Target, the UPF0147 protein EF806_02545 from Euryarchaeota (possibly one domain of it): MMSTKEETIRECVDIIEKIIADASVPKNIRRVVGEVRSNILDESKDIPMRATMAISLLEEISSDSNMPLPTRTKIWEVISLLETISVD
Starting binder, a nanobody (VHH) of 120 residues: EVQLVESGGGLVQAGGSLRLSCAASGFISSKYSSYWYRQAPGKEREWVAAILVRGTTKYADSVKGRFTISRDNSKNTVYLQMNSLKPEDTAVYYCNVLAILSSGRSEHYWGQGTQVTVSS

The predicted pose of the binder on its target:
């Protein structure tokens, strides 16, 4: 049985993979999202730490005016999900 | 089952103010983020403002300093205070709530929109 935090991580990864696969996403955004994916999957750190670091990375691009709307809504979704598991 | 109802739109002269409200029904959770988007005729929907799960606010450059997003969790309501309105702010404004479910999944809810018209 997966915990709620583990289910949240799975959801974040699923969304992130859709962003990475989308050819319309600018390269700078794709690079940051790739770093986020690596951070979220880094089992050497506990889940709240992974979430906190991932949020910090995503906030760097959160106001980027060149972000396509579909990508922006996915970024907001990932941030919101991570916020629920970054606190314990 | 969450329903979002926007209100507070209308016709206002340039330089004026409006306050939009987005009330959620059937939803009682402190774990949500909320967003305002707008769509002018013939244009794509664009992001305007965000209030995140923990309360951090973010704004599009075109509205910074003029618009303020806020929420009242006791009323399940999100607000957009719009000051110093310009004709280019004319659009249908949409509320979007992203709820984090107990399962750890997320769900978006959209309102039907409220018209804001700023006359010169």
């Amino acid at each position: 049985m997966m915990s709620t935090k583990e289910e949240t991580i799975r959801e974040c990864v699923d969304i992130i993979e859709k962003i990475i696969a989308d050819a319309s996403v600018p390269k700078n955004i794709r690079r940051v999202v790739g770093e986020v994916r690596s951070n979220i999957l880094d089992e050497s750190k506990d889940i709240p730490m992974r979430a906190t670091m991932a949020i910090s990375l995503l906030e760097e691009i959160s106001s980027d005016s060149n972000m396509p709307l579909p990508t922006r809504t996915k970024i907001w979704e990932v941030i919101s999900l991570l916020e629920t598991i970054s606190v314990d | 089952e969450v329903q979002l109802v926007e209100s507070g739109g209308g016709l206002v002269q340039a330089g004026g103010s409006l306050r939009l409200s987005c009330a959620a029904s059937g939803f009682i959770s402190s774990k949500y983020s909320s967003y305002w988007y707008r769509q002018a005729p013939g244009k794509e929907r664009e992001w305007v403002a965000a209030i995140l799960v923990r309360g951090t606010t973010k704004y599009a450059d075109s509205v910074k300093g003029r618009f303020t997003i806020s929420r009242d969790n006791s009323k399940n309501t999100v607000y957009l205070q719009m000051n110093s309105l310009k004709p280019e702010d004319t659009a249908v404004y949409y509320c979007n709530v992203l709820a984090i479910l107990s399962s750890g999944r997320s769900e978006h809810y959209w309102g039907q929109g409220t018209q804001v018209t700023v006359s010169s």

Residues are numbered sequentially along each chain as shown, so the nanobody numbers do not follow an antibody scheme. Every structure and every effect on binding on this page is computed, read from a structure prediction model's own judgement of the interface; nothing has been measured.

The site on the target is mostly helical. Its acidic residues are E7, E11, E59, E77 and E83, and its greasy surface includes L69, W76, I79 and L81. S80 lies among these, and S63, S86 and V87 are in loops. On the starting binder, Y35 (CDR1), A50, L52 and K58 (CDR2) and framework W47 pack against target W76, while framework Y37 and R45 cover target L69. S33 (CDR1) hydrogen-bonds to target S80. V53 and R54 (CDR2) meet target E83, and the CDR3 residues L98, I100 and S106 lie along target E77, S80, L81 and T84.

Each candidate below changes the incumbent, meaning the best design so far. The starting binder is the first incumbent.

## Candidate 1: R54N/S106G

Once R54N/S106G is introduced, the interaction between this binder and the target is predicted to weaken. The incumbent stays. In CDR2, R54 packs on target E83 and hydrogen-bonds to S86; N54 keeps E83 but drops S86. In CDR3, S106 touches target E77 and L81, whereas G106 has only a backbone hydrogen bond to E11. Both mutations shorten a side chain, which may cost contact, but the pair cannot be separated.

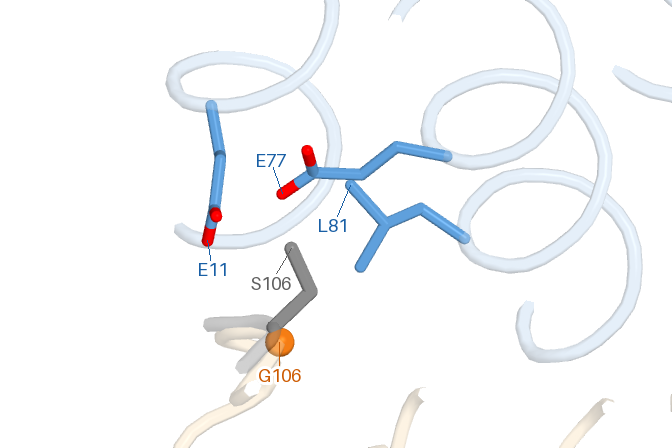
S106G beside target E11, E77 and L81, with the old side chain in gray, the new one in orange and the target's residues in blue. These views use one predicted model apiece and draw its polar contacts as dashes; the description keeps to bonds found in a majority of the models.

## Candidate 2: I28T/R54G/S106G

After I28T/R54G/S106G, the binder is predicted to bind more loosely, and the incumbent is kept. I28 (CDR1) has no lasting contact with the target before or after the change. G54 holds target E83 through its backbone but loses the arginine's reach to S86. G106 makes only slight contact with E11, E77 and L81. Glycine has no side chain to fill the space, a plausible reason for the loss, though the three mutations arrive together.

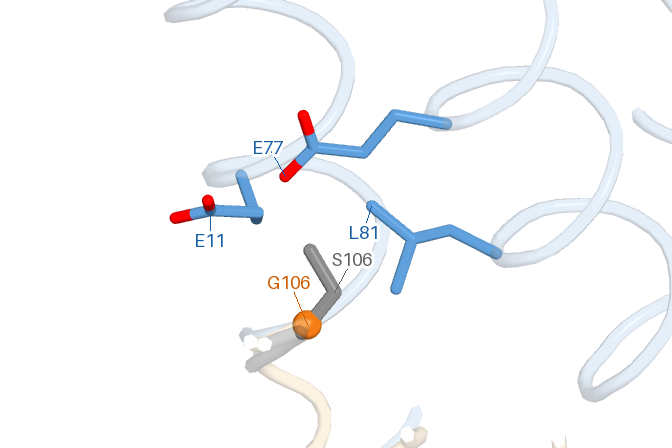
S106G in the second candidate, with target E11, E77 and L81.

## Candidate 3: R54G/I100P

Predicted affinity for the target after R54G/I100P: greatly reduced. The incumbent stays. I100, in CDR3, packs on target S80, L81 and T84, and R54 holds E83 and S86. The variant's placement on the target is too uncertain for its new contacts to be read. Proline restricts the backbone, so it may disturb the shape of CDR3, but R54G changes at the same time.

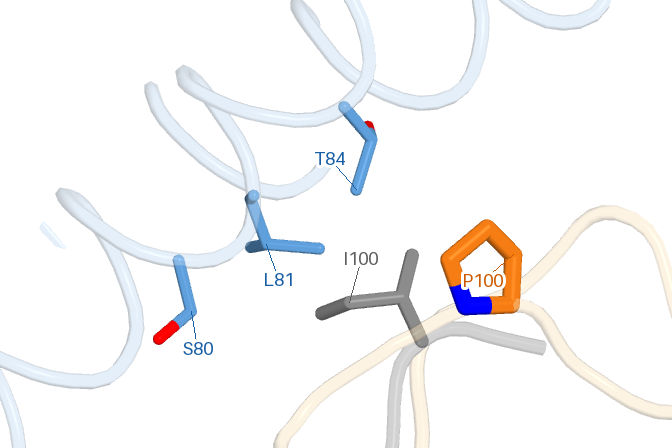
I100P, with target S80, L81 and T84.

## Candidate 4: R54D/S103D/S106G

The predicted effect of R54D/S103D/S106G is that binding gets much weaker, so the incumbent is retained. The binder is also predicted to sit differently on the target. D54 has no lasting contact, D103 (CDR3) meets target R72 through its backbone, and G106 only grazes W76. Two new acids facing a site rich in glutamate probably suffer repulsion, which may help explain the shift. No single mutation can be blamed.

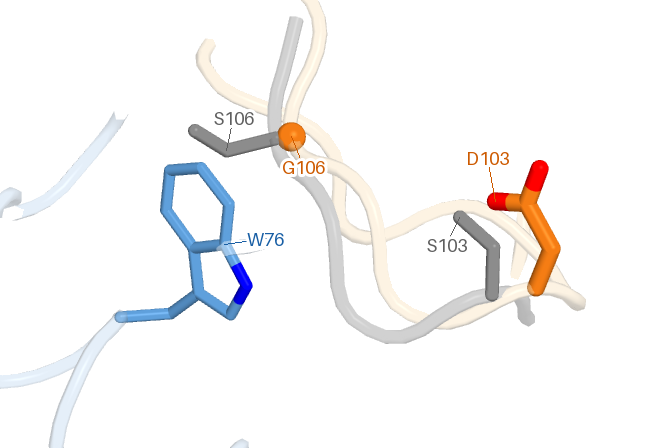
S106G and S103D near target W76, with the old binder laid onto the new pose.

## Candidate 5: R54G/I100V

Once R54G/I100V is introduced, the interaction between this binder and the target is predicted to weaken. The incumbent remains. V100 still packs on target S80, L81 and T84, and G54 still reaches E83 through its backbone, but the contact with S86 is gone. L52 gains target I79 and K58 gains E59. Valine is smaller than isoleucine and may fill the spot less well; the contacts alone do not settle which mutation matters.

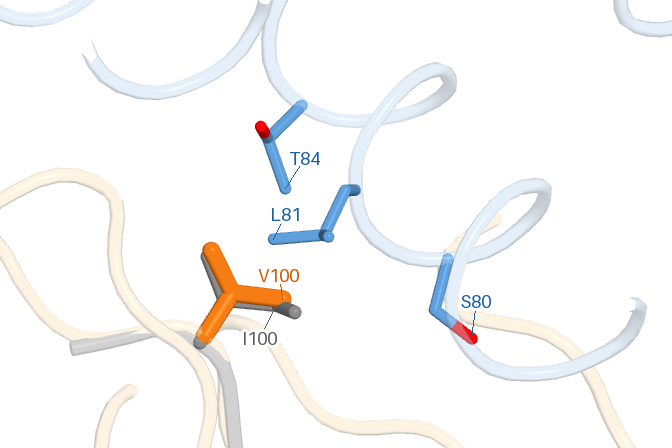
I100V, with target S80, L81 and T84.

## Candidate 6: A50D

After A50D, the binder is predicted to bind more loosely, and the incumbent stays. Position 50, in CDR2, packs on target W76 with either residue. Elsewhere, S106 gains a backbone hydrogen bond to target E11 but no longer packs on E77. This mutation stands alone, so the predicted loss belongs to it. A charged aspartate is probably a poorer neighbor for a tryptophan ring than a small, nonpolar alanine.

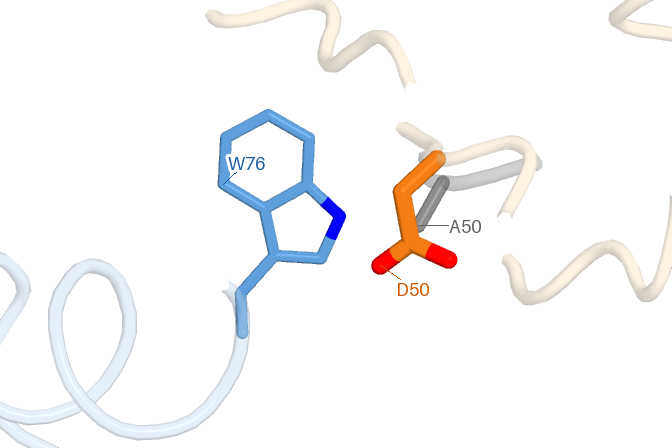
A50D against target W76.

## Candidate 7: K31I/L98R/E107V

Predicted affinity for the target after K31I/L98R/E107V: greatly reduced. The incumbent is kept. In the incumbent, K31 (CDR1) packs on target T84 and L98 (CDR3) on E77, while E107 (CDR3) has no lasting contact. The variant has no dependable placement, so its contacts cannot be compared. R98 would bring a positive charge near E77, but any such attraction evidently does not rescue the combination, and the contacts do not say why.

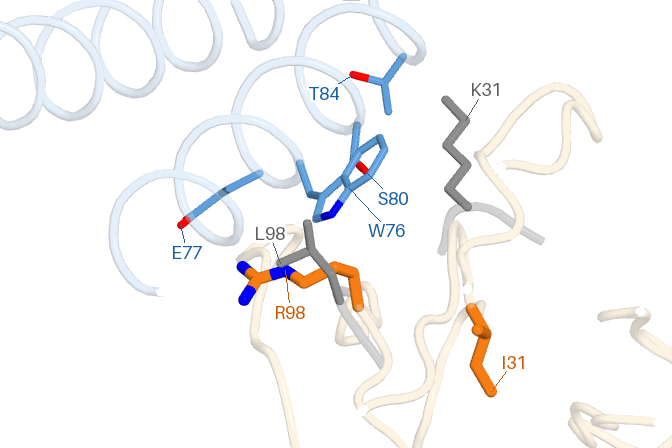
L98R and K31I, with target W76, E77, S80 and T84, the variant laid onto the earlier design's pose.

## Candidate 8: S33A/S102N/S106H

The predicted effect of S33A/S102N/S106H is that binding gets much weaker. The incumbent stays. S33 hydrogen-bonds to target S80; A33 lacks the hydroxyl and only brushes it. S102 (CDR3) has little contact in either form. H106 packs on E11, E77 and L81, and H108 now packs on E77, so CDR3 loses little visible contact. The missing polar partner for S80 is one plausible cause, not an isolated one.

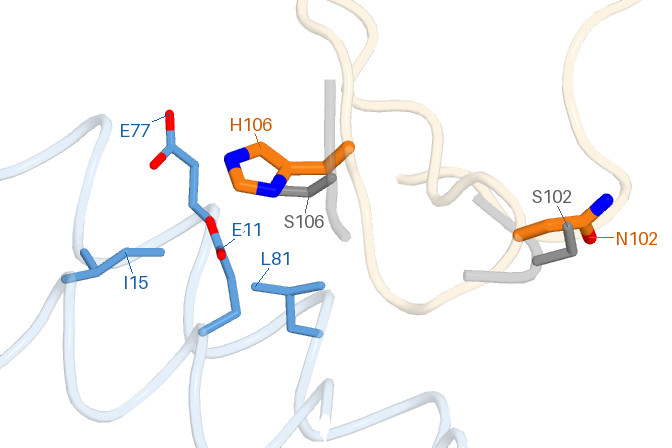
S106H and S102N, with target E11, I15, E77 and L81.

## Candidate 9: K58E/G104A/R105L

Once K58E/G104A/R105L is introduced, the interaction between this binder and the target is predicted to weaken, and the incumbent is retained. E58 (CDR2) still packs on target W76 but now sits close to E59, where like charges probably repel. In CDR3, A104 gives up the backbone hydrogen bond to T8, L105 loses its faint touch on E11 and L81, and S106 stops packing on E77. S103 gains contacts with T4, E7 and T8, apparently without compensating.

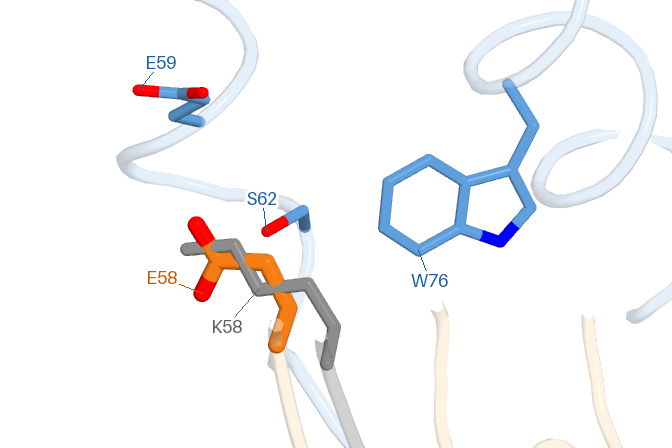
K58E, with target E59, S62 and W76.

## Candidate 10: S103K/R105K

After S103K/R105K, the binder is predicted to bind tighter, and this candidate becomes the new incumbent. Both positions are in CDR3. S103 had only a faint touch on target T4 and E7, while K103 packs on E7. R105 grazed E11 and L81, while K105 forms a salt bridge with E11. W47 also gains S63, and K58 gains E59. Positive charge facing glutamates is a likely benefit, shared between two mutations that are not tested apart.

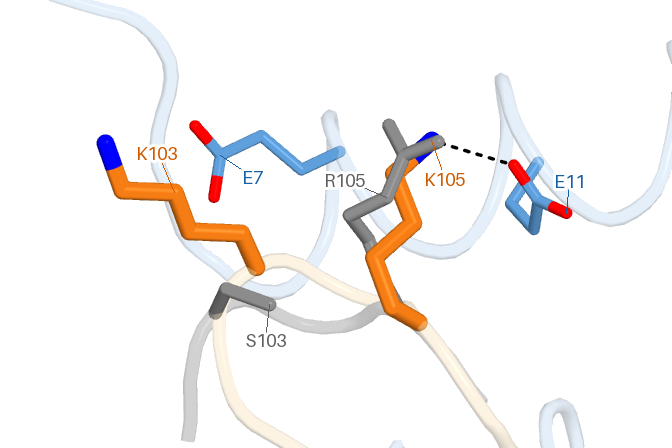
R105K and S103K, with target E7 and E11.

## Candidate 11: R54G/S102E

Predicted affinity for the target after R54G/S102E: about unchanged. The incumbent stays. R54 now touches target E83 through both backbone and side chain and also hydrogen-bonds to S86. G54 keeps only the backbone hydrogen bond to E83. E102 has no lasting contact, like the serine before it. The surviving backbone bond may be why so little is lost, although an unseen gain from S102E cannot be excluded.

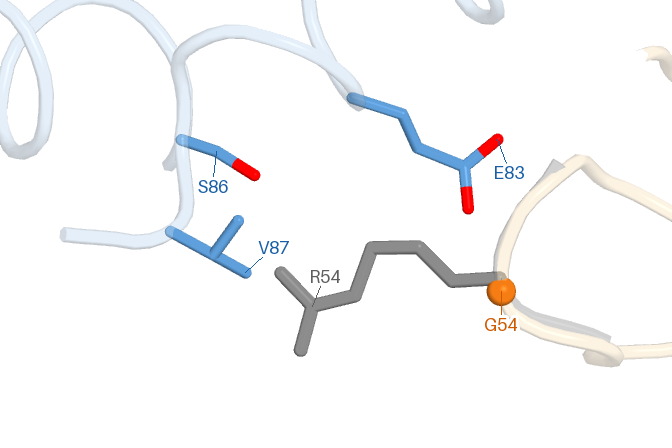
R54G, with target E83, S86 and V87.

## Candidate 12: V53I/R54Q/S102E

The predicted effect of V53I/R54Q/S102E is that binding gets stronger, and the candidate replaces the incumbent. I53 (CDR2) keeps valine's contacts: packing on target S80 and E83, plus a backbone hydrogen bond to E83. Q54 retains the contacts of R54 and adds a side-chain hydrogen bond to the backbone of E83. E102 again touches nothing lasting, and K31 loses T84. Glutamine's polar, uncharged side chain may suit this spot, but the credit is shared.

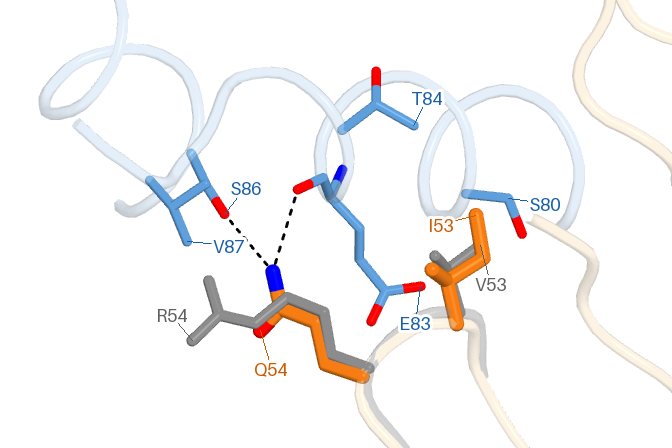
R54Q and V53I, with target S80, E83, T84, S86 and V87.

## Candidate 13: S33L/I53L

Once S33L/I53L is introduced, the interaction between this binder and the target is predicted to weaken greatly. The incumbent stays. S33 supplies the hydrogen bond to target S80, and I53 packs on S80 and E83. The variant cannot be placed with any certainty, so there are no new contacts to weigh. Leucine at 33 is bulky and cannot hydrogen-bond through its side chain, a likely problem beside S80, but I53L may contribute too.

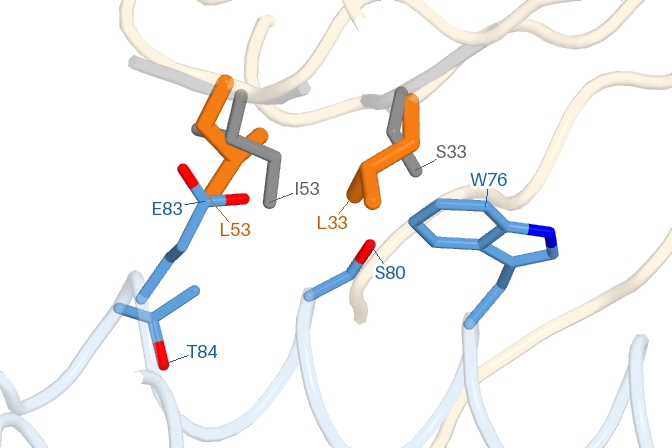
I53L and S33L, with target W76, S80, E83 and T84, the variant laid onto the earlier design's pose.

## Candidate 14: S106L

After S106L, the binder is predicted to bind tighter, and it becomes the new incumbent. S106 hydrogen-bonds to target E77 and packs on it; L106 gives up that bond but packs on both E77 and L81. K31 regains T84, and H108 picks up a hydrogen bond to E77. On the other side, L52 no longer packs on E83 and K105 loses its salt bridge with E11. The single mutation earns the credit, probably because leucine offers more greasy surface to L81.

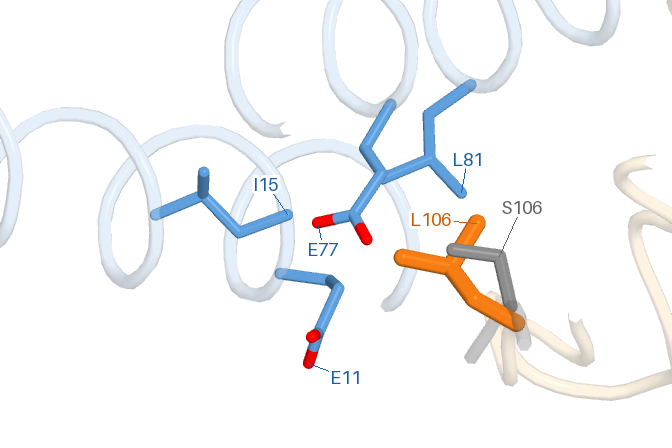
S106L, with target E11, I15, E77 and L81.

## Candidate 15: L52R/K58Y

Predicted affinity for the target after L52R/K58Y: reduced. The incumbent is kept. L52 (CDR2) packs on target W76 and I79. R52 forms salt bridges with E59 and E83 and still packs on I79, but leaves W76. Y58 keeps E59 and W76 and adds a hydrogen bond to E59, while K31 loses T84. The gains look good on paper; losing leucine's nonpolar contact with W76 may outweigh them, though the pair is not separated.

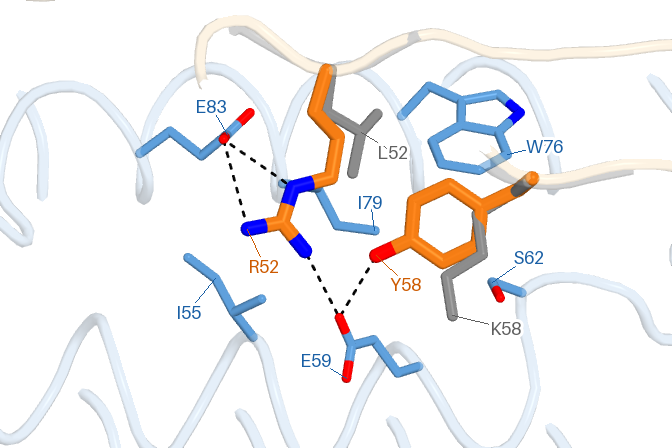
L52R and K58Y, with target I55, E59, S62, W76, I79 and E83.

## Candidate 16: I53F

The predicted effect of I53F is that binding gets much weaker, so the incumbent stays. F53 keeps the backbone hydrogen bond to target E83 and packs on that residue, but no longer packs on S80. L52 gains E83, while K31 loses T84 and I100 loses L81. As the only mutation, I53F accounts for the predicted drop. The larger aromatic ring probably fits poorly here and disturbs its neighbors.

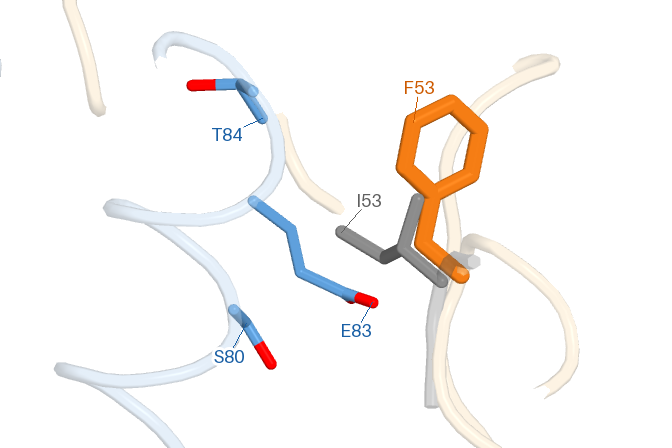
I53F, with target S80, E83 and T84.

## Candidate 17: L106V

Once L106V is introduced, the interaction between this binder and the target is predicted to persist about unaltered. The incumbent stays. V106 packs on target E77 and L81 just as L106 does, and K105 recovers its salt bridge with E11. Both side chains are nonpolar and branched, which probably explains why they are interchangeable here. The returning salt bridge brings no clear predicted gain.

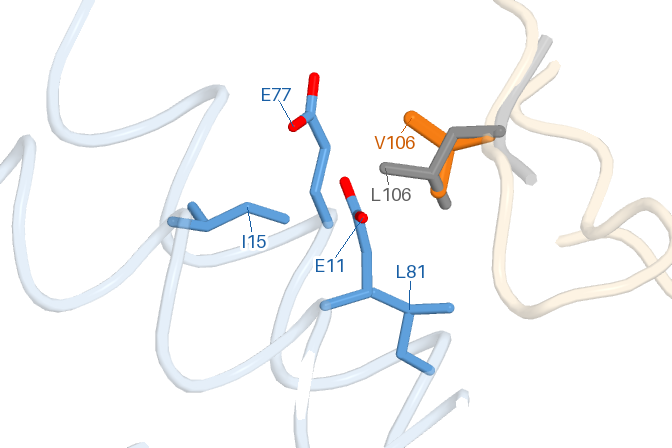
L106V, with target E11, I15, E77 and L81.

## Candidate 18: K103H

After K103H, the binder is predicted to bind about as before, and the incumbent is retained. K103 packs on target E7; H103 does the same and adds a hydrogen bond to it. Either side chain can offer a polar partner to the glutamate, a likely reason the swap is nearly neutral.

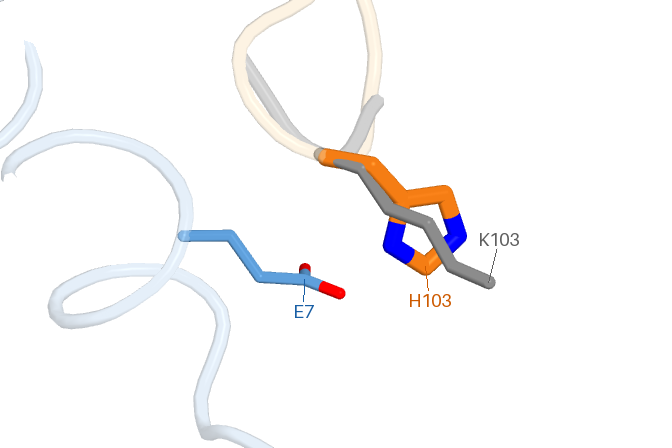
K103H beside target E7.

## The best design

The overall best is the incumbent set by S106L. It carries V53I, R54Q, S102E, S103K, R105K and S106L relative to the start, and is predicted to bind far better than the starting binder, with a confidently modelled interface.

Best design: EVQLVESGGGLVQAGGSLRLSCAASGFISSKYSSYWYRQAPGKEREWVAAILIQGTTKYADSVKGRFTISRDNSKNTVYLQMNSLKPEDTAVYYCNVLAILEKGKLEHYWGQGTQVTVSS

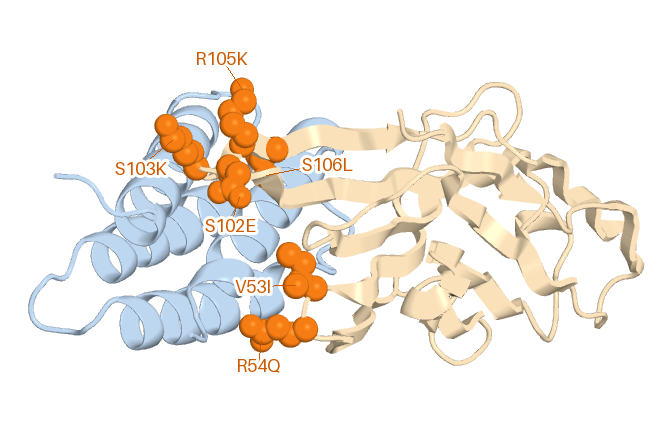
The whole final complex, with the target in pale blue, the binder in pale orange and the side chains that differ from the start as orange spheres.

## What this target wants from a binder

The predictions favor a largely nonpolar and aromatic core: Y35, W47, A50 and L52 on target W76, with Y37 and R45 covering L69. A50 should stay small and uncharged, since A50D alone is predicted to weaken binding. L52 is best left nonpolar, though L52R was tried only alongside K58Y.

Position 33 appears to need a small side chain that can hydrogen-bond to target S80; alanine and leucine both appear in candidates predicted to be much weaker, always with other mutations. Position 53 favors isoleucine, though it arrived with other mutations, and phenylalanine is clearly disfavored. At 54, the backbone bond to target E83 seems useful but not sufficient. Glutamine sits in the best design, and glycine is tolerated in one pairing but not in others, while aspartate appears only in a much weaker candidate.

In CDR3, position 106 wants a medium-sized nonpolar side chain against target E77 and L81: leucine beats serine, valine matches leucine, and every candidate with glycine or histidine there, always in combination, is predicted to be worse. I100 is best kept, with doubt because both replacements came with R54G. Position 103 suits lysine or histidine facing E7. Lysine at 105 came in with a gain, but its salt bridge to E11 comes and goes without tracking predicted affinity.

Above all, avoid placing acids where they would face the target's glutamates. Position 58 is probably best left as lysine near E59, though it was never changed alone, and a new salt bridge looks like a poor trade for lost packing on W76.